# Mutations in a minibinder against a ribosomal protein N-acetylase

The target is a ribosomal protein N-acetylase from Microbacteriaceae.

Target sequence: MTIHTARTTLEPISPALARRIVERDEREGDAWHPEYPLADELGPLRGHAASTDHDPVFTLYLVRDAAGLAVGGFGFFGPPDSTGAVEFGYGLIPAARGVGLATEVVVAALAAARAHGASRAIADTDVANTASQRVLLKAGLAEVRRSGSTVCFAGELRP

Starting binder sequence: SPEEDLEILEFILEKFLRQARVNSDLKKKVDVDNFTLEDFLDRADEIMEFFSFFLSEKQVKEFMAIRKRRLAQ

This is the structural model for those sequences.
């Protein structure tokens, strides 16, 4: 399912596309920014390329800017569990940071998750990554746990 | 410290079990209702081949370092 925001489009990544991204196999029309993909996206993309689970909503997304250029990713790490929780991660290339795009993407993706059966969201980030922590706070999540170098954010999803 | 190590292991185990409950590839590999920390540590190499995709490089390094210390005891 494609998700639209004011300045971006979140496009679902097929397993075949995930493999091409990992392999740096850009084709005509892909329109990947030279900094895309981020190193932190490679693990999730490799897992997605090998996955037999396919959900039209709770999947990995490629984030395109207003010019149509791929500048980041957003991913759900599975459908809602029995408590209604989904786990997610996101990242934007350095050139796309500092203008509120990450918050815009996260808010829109979590609204889509709520509309499709999720009632809670969970995300981990590094204790040193204050920018990511601020994005999660702005998206309505709160810090709930610290463990080693990881800080965990969670929150209820509201329509 | 051993307390901090255990907290990190338990956090990563909780993350694994959450994913295994909703991921059919992972669900096939473990009995999530009876899976213990000892089971996780014993099968860590097998599990991390696919579960590391859900973790940062730093989280993987933390986990493996703690596991190595516990196995040396």
């Amino acid at each position: 399912m494609t998700i639209h925001t004011a300045r971006t489009t979140l496009e679902p990544i097929s397993p075949a596309l995930a493999r091409r991204i990992v392999e740096r196999d850009e084709r005509e029309g892909d329109a990947w920014h030279p900094e895309y993909p981020l190193a932190d996206e490679l693990g999730p993309l490799r897992g997605h390329a090998a996955s037999t689970d396919h959900d039209p909503v709770f999947t990995l997304y490629l984030v395109r800017d207003a010019a149509g250029l791929a500048v980041g990713g957003f991913g759900f790490f599975g459908p809602p569990d029995s408590t209604g929780a989904v786990e997610f991660g996101y990242g934007l290339i350095p050139a796309a940071r500092g203008v509120g795009l990450a918050t815009e993407v996260v808010v829109a993706a979590l609204a889509a998750a709520r509309a499709h059966g999720a009632s809670r969201a969970i995300a981990d980030t590094d204790v040193a990554n204050t920018a990511s922590q601020r994005v999660l706070l702005k998206a309505g999540l709160a810090e709930v746990r610290r463990s080693g170098s990881t800080v965990c954010f969670a929150g209820e999803l509201r329509p | 410290s051993p307390e901090e190590d255990l907290e990190i292991l338990e956090f990563i185990l909780e993350k694994f079990l959450r994913q295994a409950r909703v991921n059919s590839d992972l669900k096939k590999k473990v009995d999530v209702d009876n899976f213990t920390l000892e089971d996780f540590l014993d099968r860590a190499d097998e599990i991390m081949e696919f579960f590391s995709f859900f973790l940062s490089e730093k989280q993987v390094k933390e986990f493996m370092a703690i596991r190595k210390r516990r196995l040396a005891q």

All structures here are predicted, and every binding outcome is computed from them rather than measured.

## K to S at position 15

In the starting binder, which is the initial working design, K15 on helix 1 forms salt bridges with target E87 and D124. The predicted effect of serine on binding is detrimental. S15 hardly reaches either carboxylate, and although binder R18 gains a bridge to D124, this acidic patch appears to need lysine's length and charge.

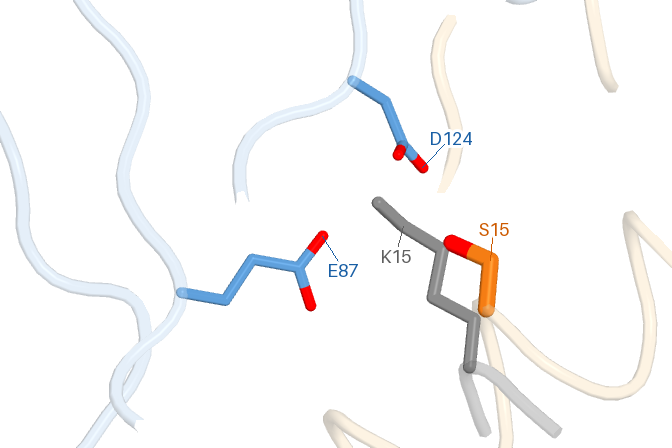
K to S at position 15 beside target E87 and D124, with the old side chain gray, the new one orange and target residues blue. Only one of the repeated predictions is pictured each time, with dashes for its possible hydrogen bonds; the text goes by what most predictions agree on, which may be fewer bonds.

## I to A at position 8 and R to V at position 18

On helix 1, I8 rests against target G148, while R18 pairs with target E87 and lies against I122. This mutant is predicted to fall far short of the working design. It cannot be placed reliably on the target, so neither shortened side chain can be singled out as the cause.

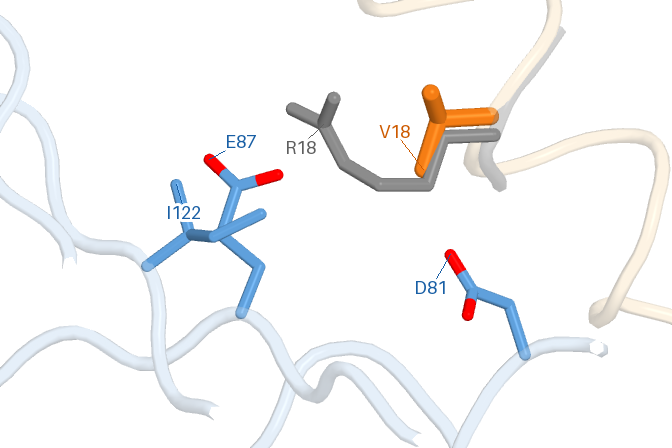
R to V at position 18, with target D81, E87 and I122.

## Q to D at position 59

Q59 on helix 4 hydrogen-bonds to target T150. Swapping in aspartate is expected to leave a much weaker binder. D59 sits close to target D124, and binder K15 and Q19 lose their polar links to target E87. Repulsion between the carboxylates probably disturbs the surrounding interface.

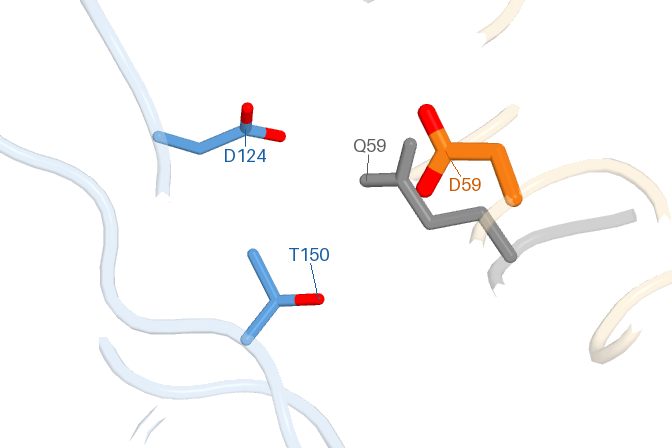
Q to D at position 59, with target D124 and T150.

## E to D at position 7

E7 on helix 1 only grazes target R145 and S147. In silico, aspartate should raise affinity for the target. D7 forms a salt bridge with R145, a hydrogen bond to S147 and backbone hydrogen bonds to both, suggesting that the shorter side chain fits this strand better. The mutation enters the working design.

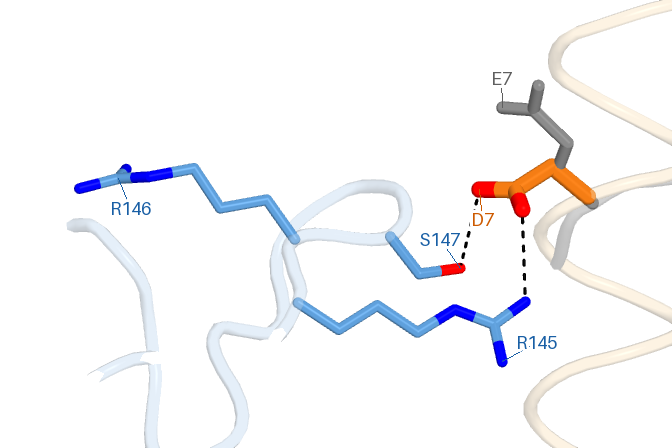
E to D at position 7, with target R145, R146 and S147.

## V to N at position 22

V22, at the end of helix 1, lies against target loop residues P79 and D81. The asparagine mutant shows diminished predicted binding. N22 keeps D81 but loses P79, plausibly because a polar amide suits the proline ring less well than valine does.

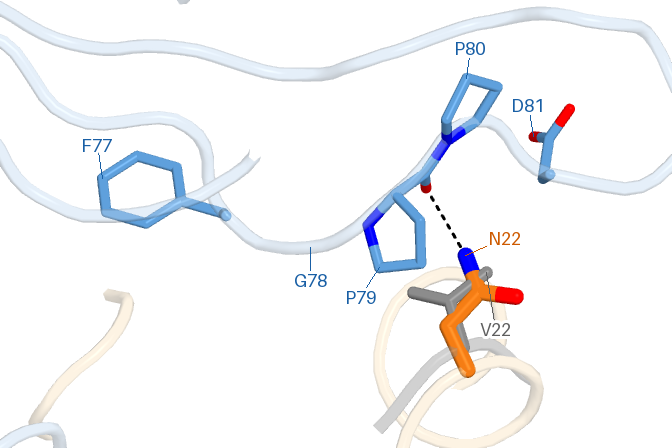
V to N at position 22, with target F77 through D81.

## D to V at position 25 and F to Y at position 53

D25 on helix 2 hydrogen-bonds to target T52, and F53 on helix 3 covers G43, R46 and G47 of a target helix. After both mutations, the binder is predicted to bind about as before, and neither is kept. V25 has no stable partner, Y53 retains R46 and G47, and binder R18 and Q19 lose some contacts. The bonds to T52 appear dispensable in this combination.

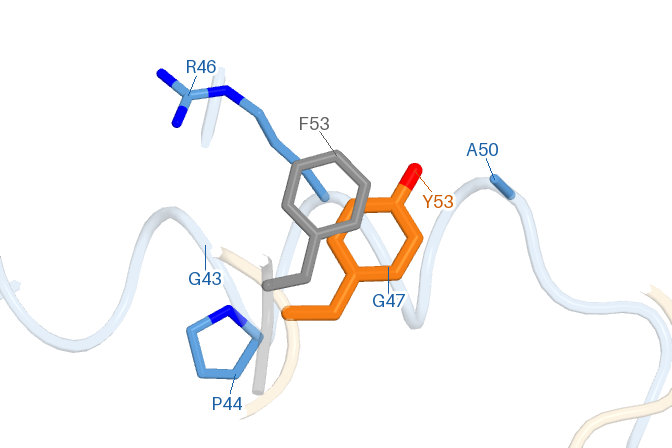
F to Y at position 53, with target G43, P44, R46, G47 and A50.

## D to A at position 7

Binder D7 engages target R145 and S147 through charge pairing and hydrogen bonds. The computed effect of alanine is unfavorable. A7 merely brushes S147, which supports the inference that aspartate's advantage comes from its carboxylate and not simply from its smaller size.

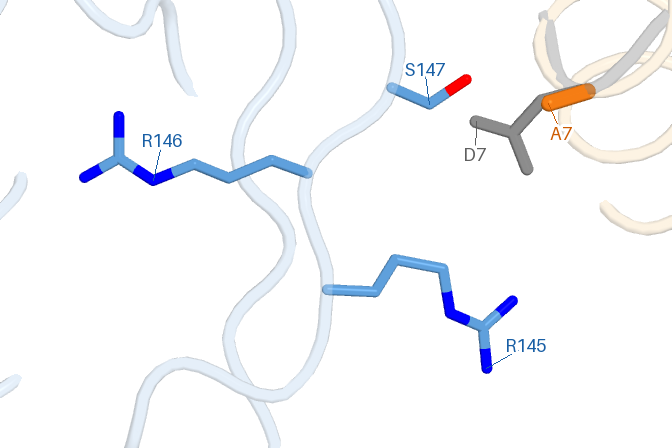
D to A at position 7, with target R145, R146 and S147.

## F to Q at position 11

F11 on helix 1 spreads over target strand residues D124, R145, S147, T150 and C152. The glutamine mutant roughly matches the working design in predicted binding and is not adopted. Q11 still lies against R145, S147 and T150, while binder I8, D25 and F50 gain contacts that may offset losses here and elsewhere.

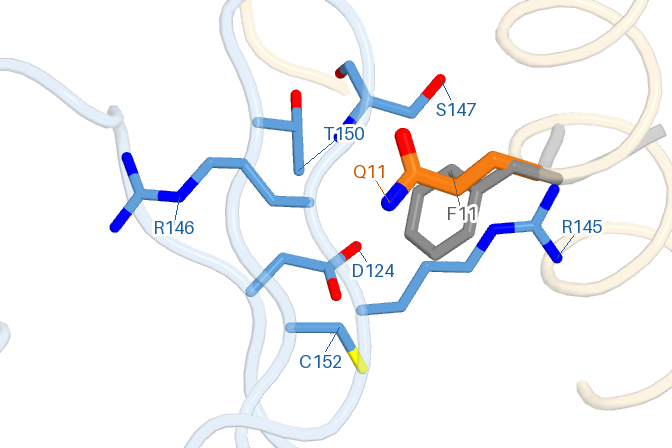
F to Q at position 11, with target D124, R145, S147, T150 and C152.

## R to H at position 18

Binder R18 forms a salt bridge with target E87 and leans on I122. Swapping in histidine is expected to leave an about equally good binder. H18 instead touches and hydrogen-bonds to target D81, apparently trading one acidic partner for another. The working design keeps R18.

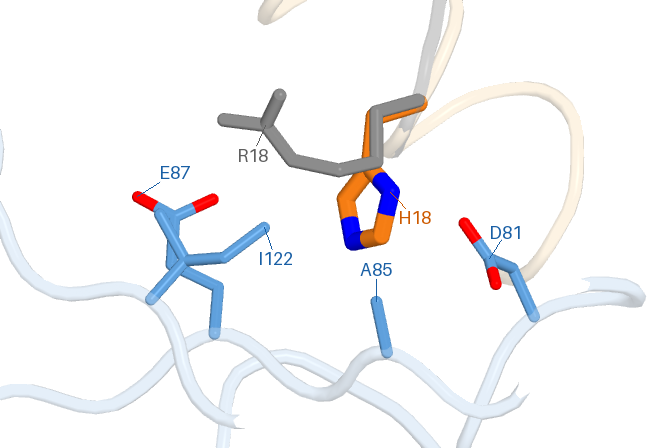
R to H at position 18, with target D81, A85, E87 and I122.

## R to G at position 18 and D to L at position 25

Binder R18 contacts target E87 and I122, and binder D25 bonds to target T52. In silico, this pair of mutations should lower affinity sharply. No dependable bound arrangement emerges. Glycine removes a side chain and may destabilize helix 1, but its effect cannot be separated from that of leucine.

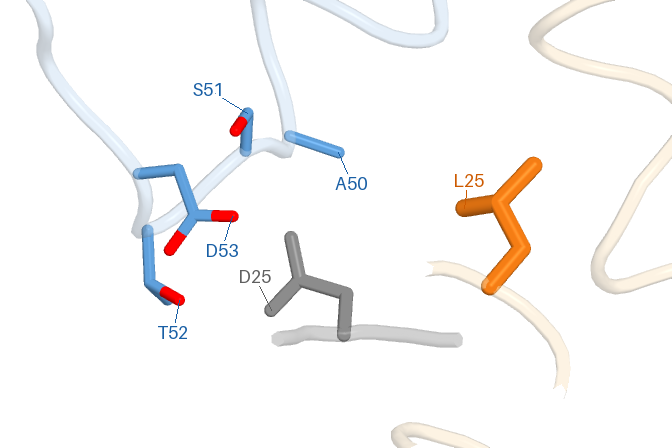
D to L at position 25, overlaid on the working design's pose, with target A50 through D53.

## Q to H at position 59

In the working design, Q59 hydrogen-bonds to target D124 as well as T150. The histidine mutant shows greatly diminished binding in the model. H59 holds T150 but not D124, and binder D7, Q19 and D25 lose hydrogen bonds. The rigid ring probably cannot span these strand residues as glutamine does.

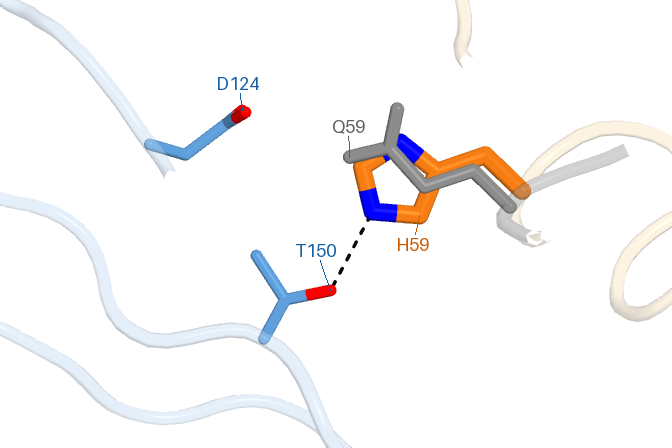
Q to H at position 59, with target D124 and T150.

## D to I at position 7 and F to E at position 11

Binder D7 bonds to target R145 and S147, and binder F11 covers the adjoining strand surface. After these mutations, the binder is predicted to bind far more loosely. I7 scarcely meets S147, and E11 pairs with R145 while giving up the ring's other contacts. Binder E14 also loses its bridge to R145, so the new charge pair seems a poor replacement for the existing network.

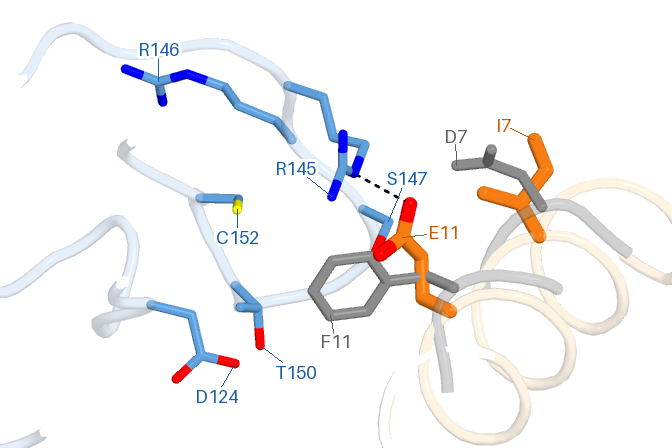
D to I at position 7 and F to E at position 11, with target D124, R145, S147, T150 and C152.

## K to L at position 29

K29 on helix 2 makes no lasting contact with the target. The predicted effect of leucine is favorable, and it joins the working design. L29 likewise has no stable partner. Binder D25 gains a hydrogen bond to target S51 and binder Q19 loses its bond to the backbone of target F77, but these shifts do not clearly explain the gain.

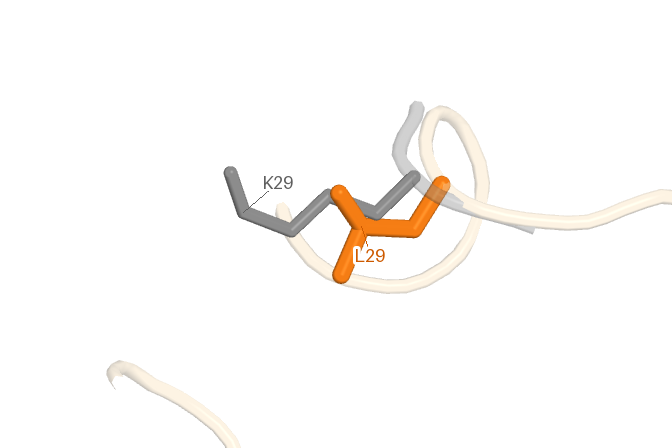
K to L at position 29, with no target residue near enough to be drawn.

## Q to R at position 19 and D to E at position 25

Q19 on helix 1 touches target F77 and hydrogen-bonds to E87, while binder D25 bonds to target S51 and T52. The mutant underperforms the working design in predicted binding. R19 keeps F77 and gains a salt bridge with E87, but binder F54 comes away from F77, and E25 lies near the like-charged target D53. Either mutation could be responsible.

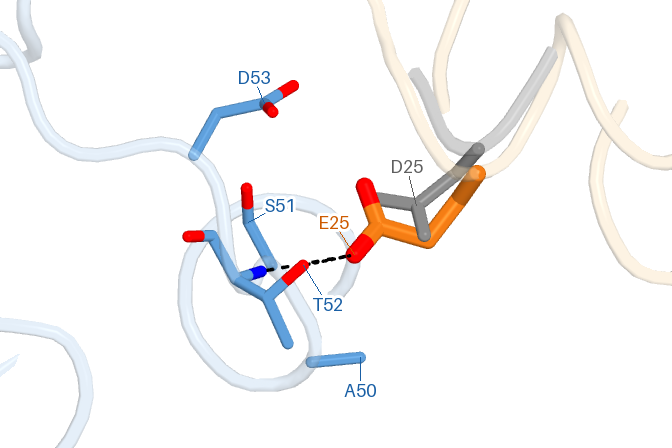
D to E at position 25, with target A50 through D53.

## Q to I at position 19 and I to A at position 66

Binder Q19 contacts target F77 and E87, whereas I66 on helix 4 has no consistent target partner. Swapping in isoleucine and alanine is expected to give a stronger binder, and both are carried forward. I19 rests on F77 without bonding to E87, and binder V22 now also reaches target G78. A nonpolar neighbor may suit F77 better, although neither mutation is tested alone.

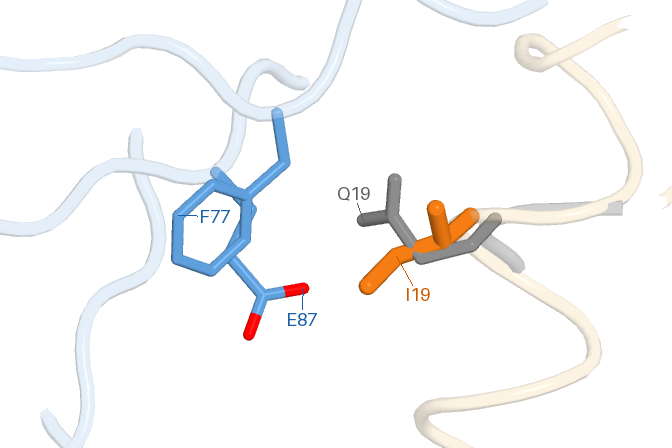
Q to I at position 19, with target F77 and E87.

## N to Y at position 23 and E to R at position 62

Binder loop residue N23 lies just within reach of target D53, and E62 on helix 4 hydrogen-bonds to the side chain and backbone of target S149. In silico, these mutations should lower affinity substantially. Y23 only skims target G47, S51 and F77, and R62 stays on S149 but loses the backbone bond. That loss, the charge reversal or tyrosine's bulk may contribute.

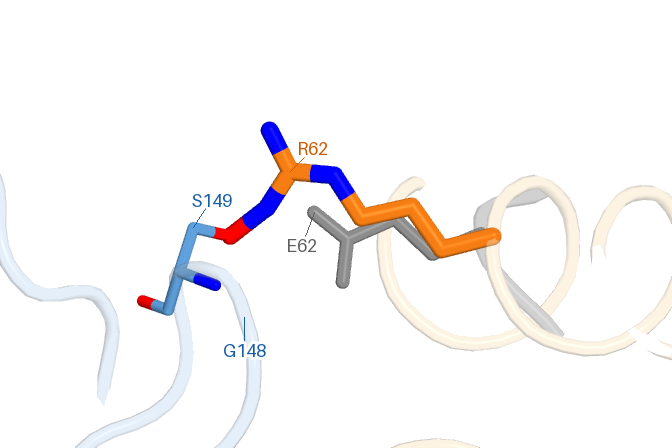
E to R at position 62, with target G148 and S149.

## K to N at position 15

Binder K15 bridges target E87 and D124. In the asparagine mutant, predicted binding is severely diminished. N15 offers only a hydrogen bond to D124, and binder D7, I19 and V22 lose contacts. As with serine, a short neutral side chain seems unable to satisfy the acidic pair.

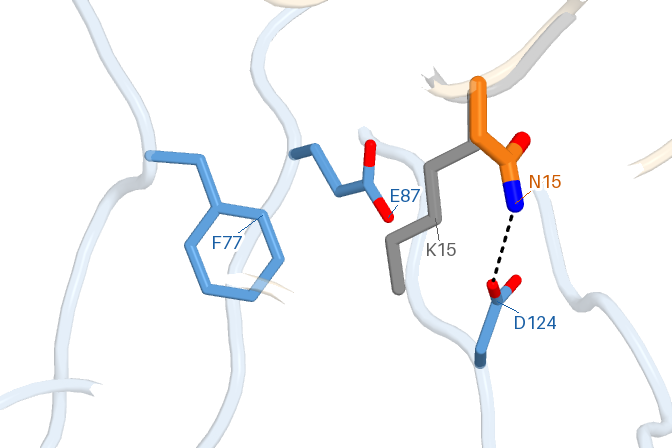
K to N at position 15, with target F77, E87 and D124.

## K to Q at position 58

K58 on helix 4 pairs with target D126 and lies against S149. After mutation to glutamine, the binder is expected to bind much as before. Q58 makes only marginal contact with either residue, suggesting that this salt bridge adds little. The working design retains K58.

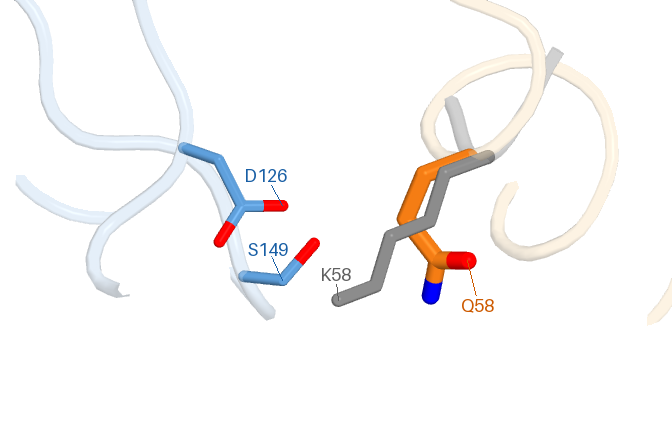
K to Q at position 58, with target D126 and S149.

## K to A at position 15 and F to D at position 54

Binder K15 pairs with target E87 and D124, and F54 on helix 3 sits against target F77. The predicted effect of the two mutations is strongly detrimental, and the binder's placement becomes uncertain. The result agrees with the other K15 replacements. A carboxylate facing F77 may add to the penalty, but its share is unknown.

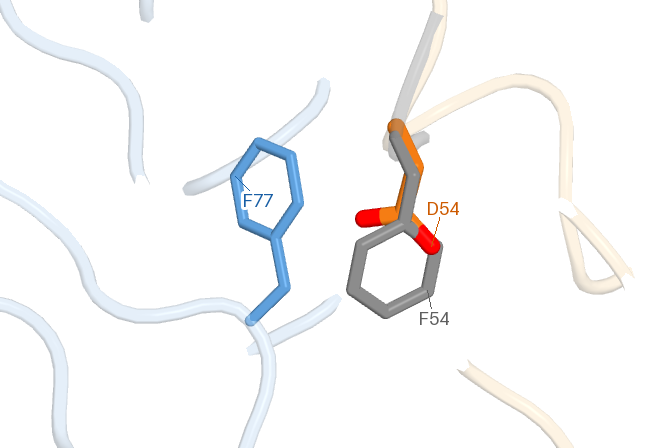
F to D at position 54, overlaid on the working design's pose, with target F77.

## The final design and the target's preferences

The best design overall carries E to D at position 7, Q to I at position 19, K to L at position 29 and I to A at position 66. It is predicted to bind far better than the starting binder, and its interface is modelled with confidence.

Final sequence: SPEEDLDILEFILEKFLRIARVNSDLKKLVDVDNFTLEDFLDRADEIMEFFSFFLSEKQVKEFMAARKRRLAQ

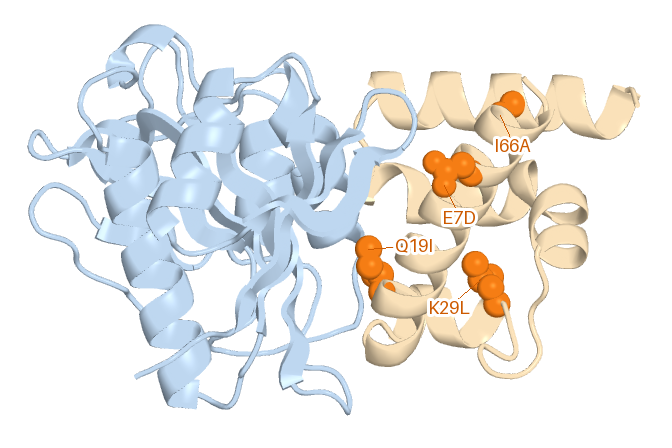
The final complex, with the target pale blue, the binder pale orange and side chains that differ from the start as orange spheres.

The predictions favor a binder whose polar side chains match the target's strands in both charge and reach. The clearest preferences are lysine at position 15 for target E87 and D124, glutamine at position 59 for target D124 and T150, and aspartate at position 7 for target R145 and S147. Along the target loop from F77 to P79 they favor nonpolar side chains: valine at position 22 and, on evidence from paired mutations only, isoleucine at position 19 and phenylalanine at position 54. Leucine at position 29 is favored without a stable target contact, and binder positions 11, 18 and 58 tolerate glutamine, histidine and glutamine, respectively.

The predictions disfavor short neutral residues at binder position 15, aspartate or histidine at position 59, loss of the carboxylate at position 7 and asparagine at position 22. Paired mutations also suggest caution with valine or glycine at position 18, glutamate at position 11 and arginine at position 62. A new salt bridge is no guarantee of better predicted binding when existing contacts are lost along with it.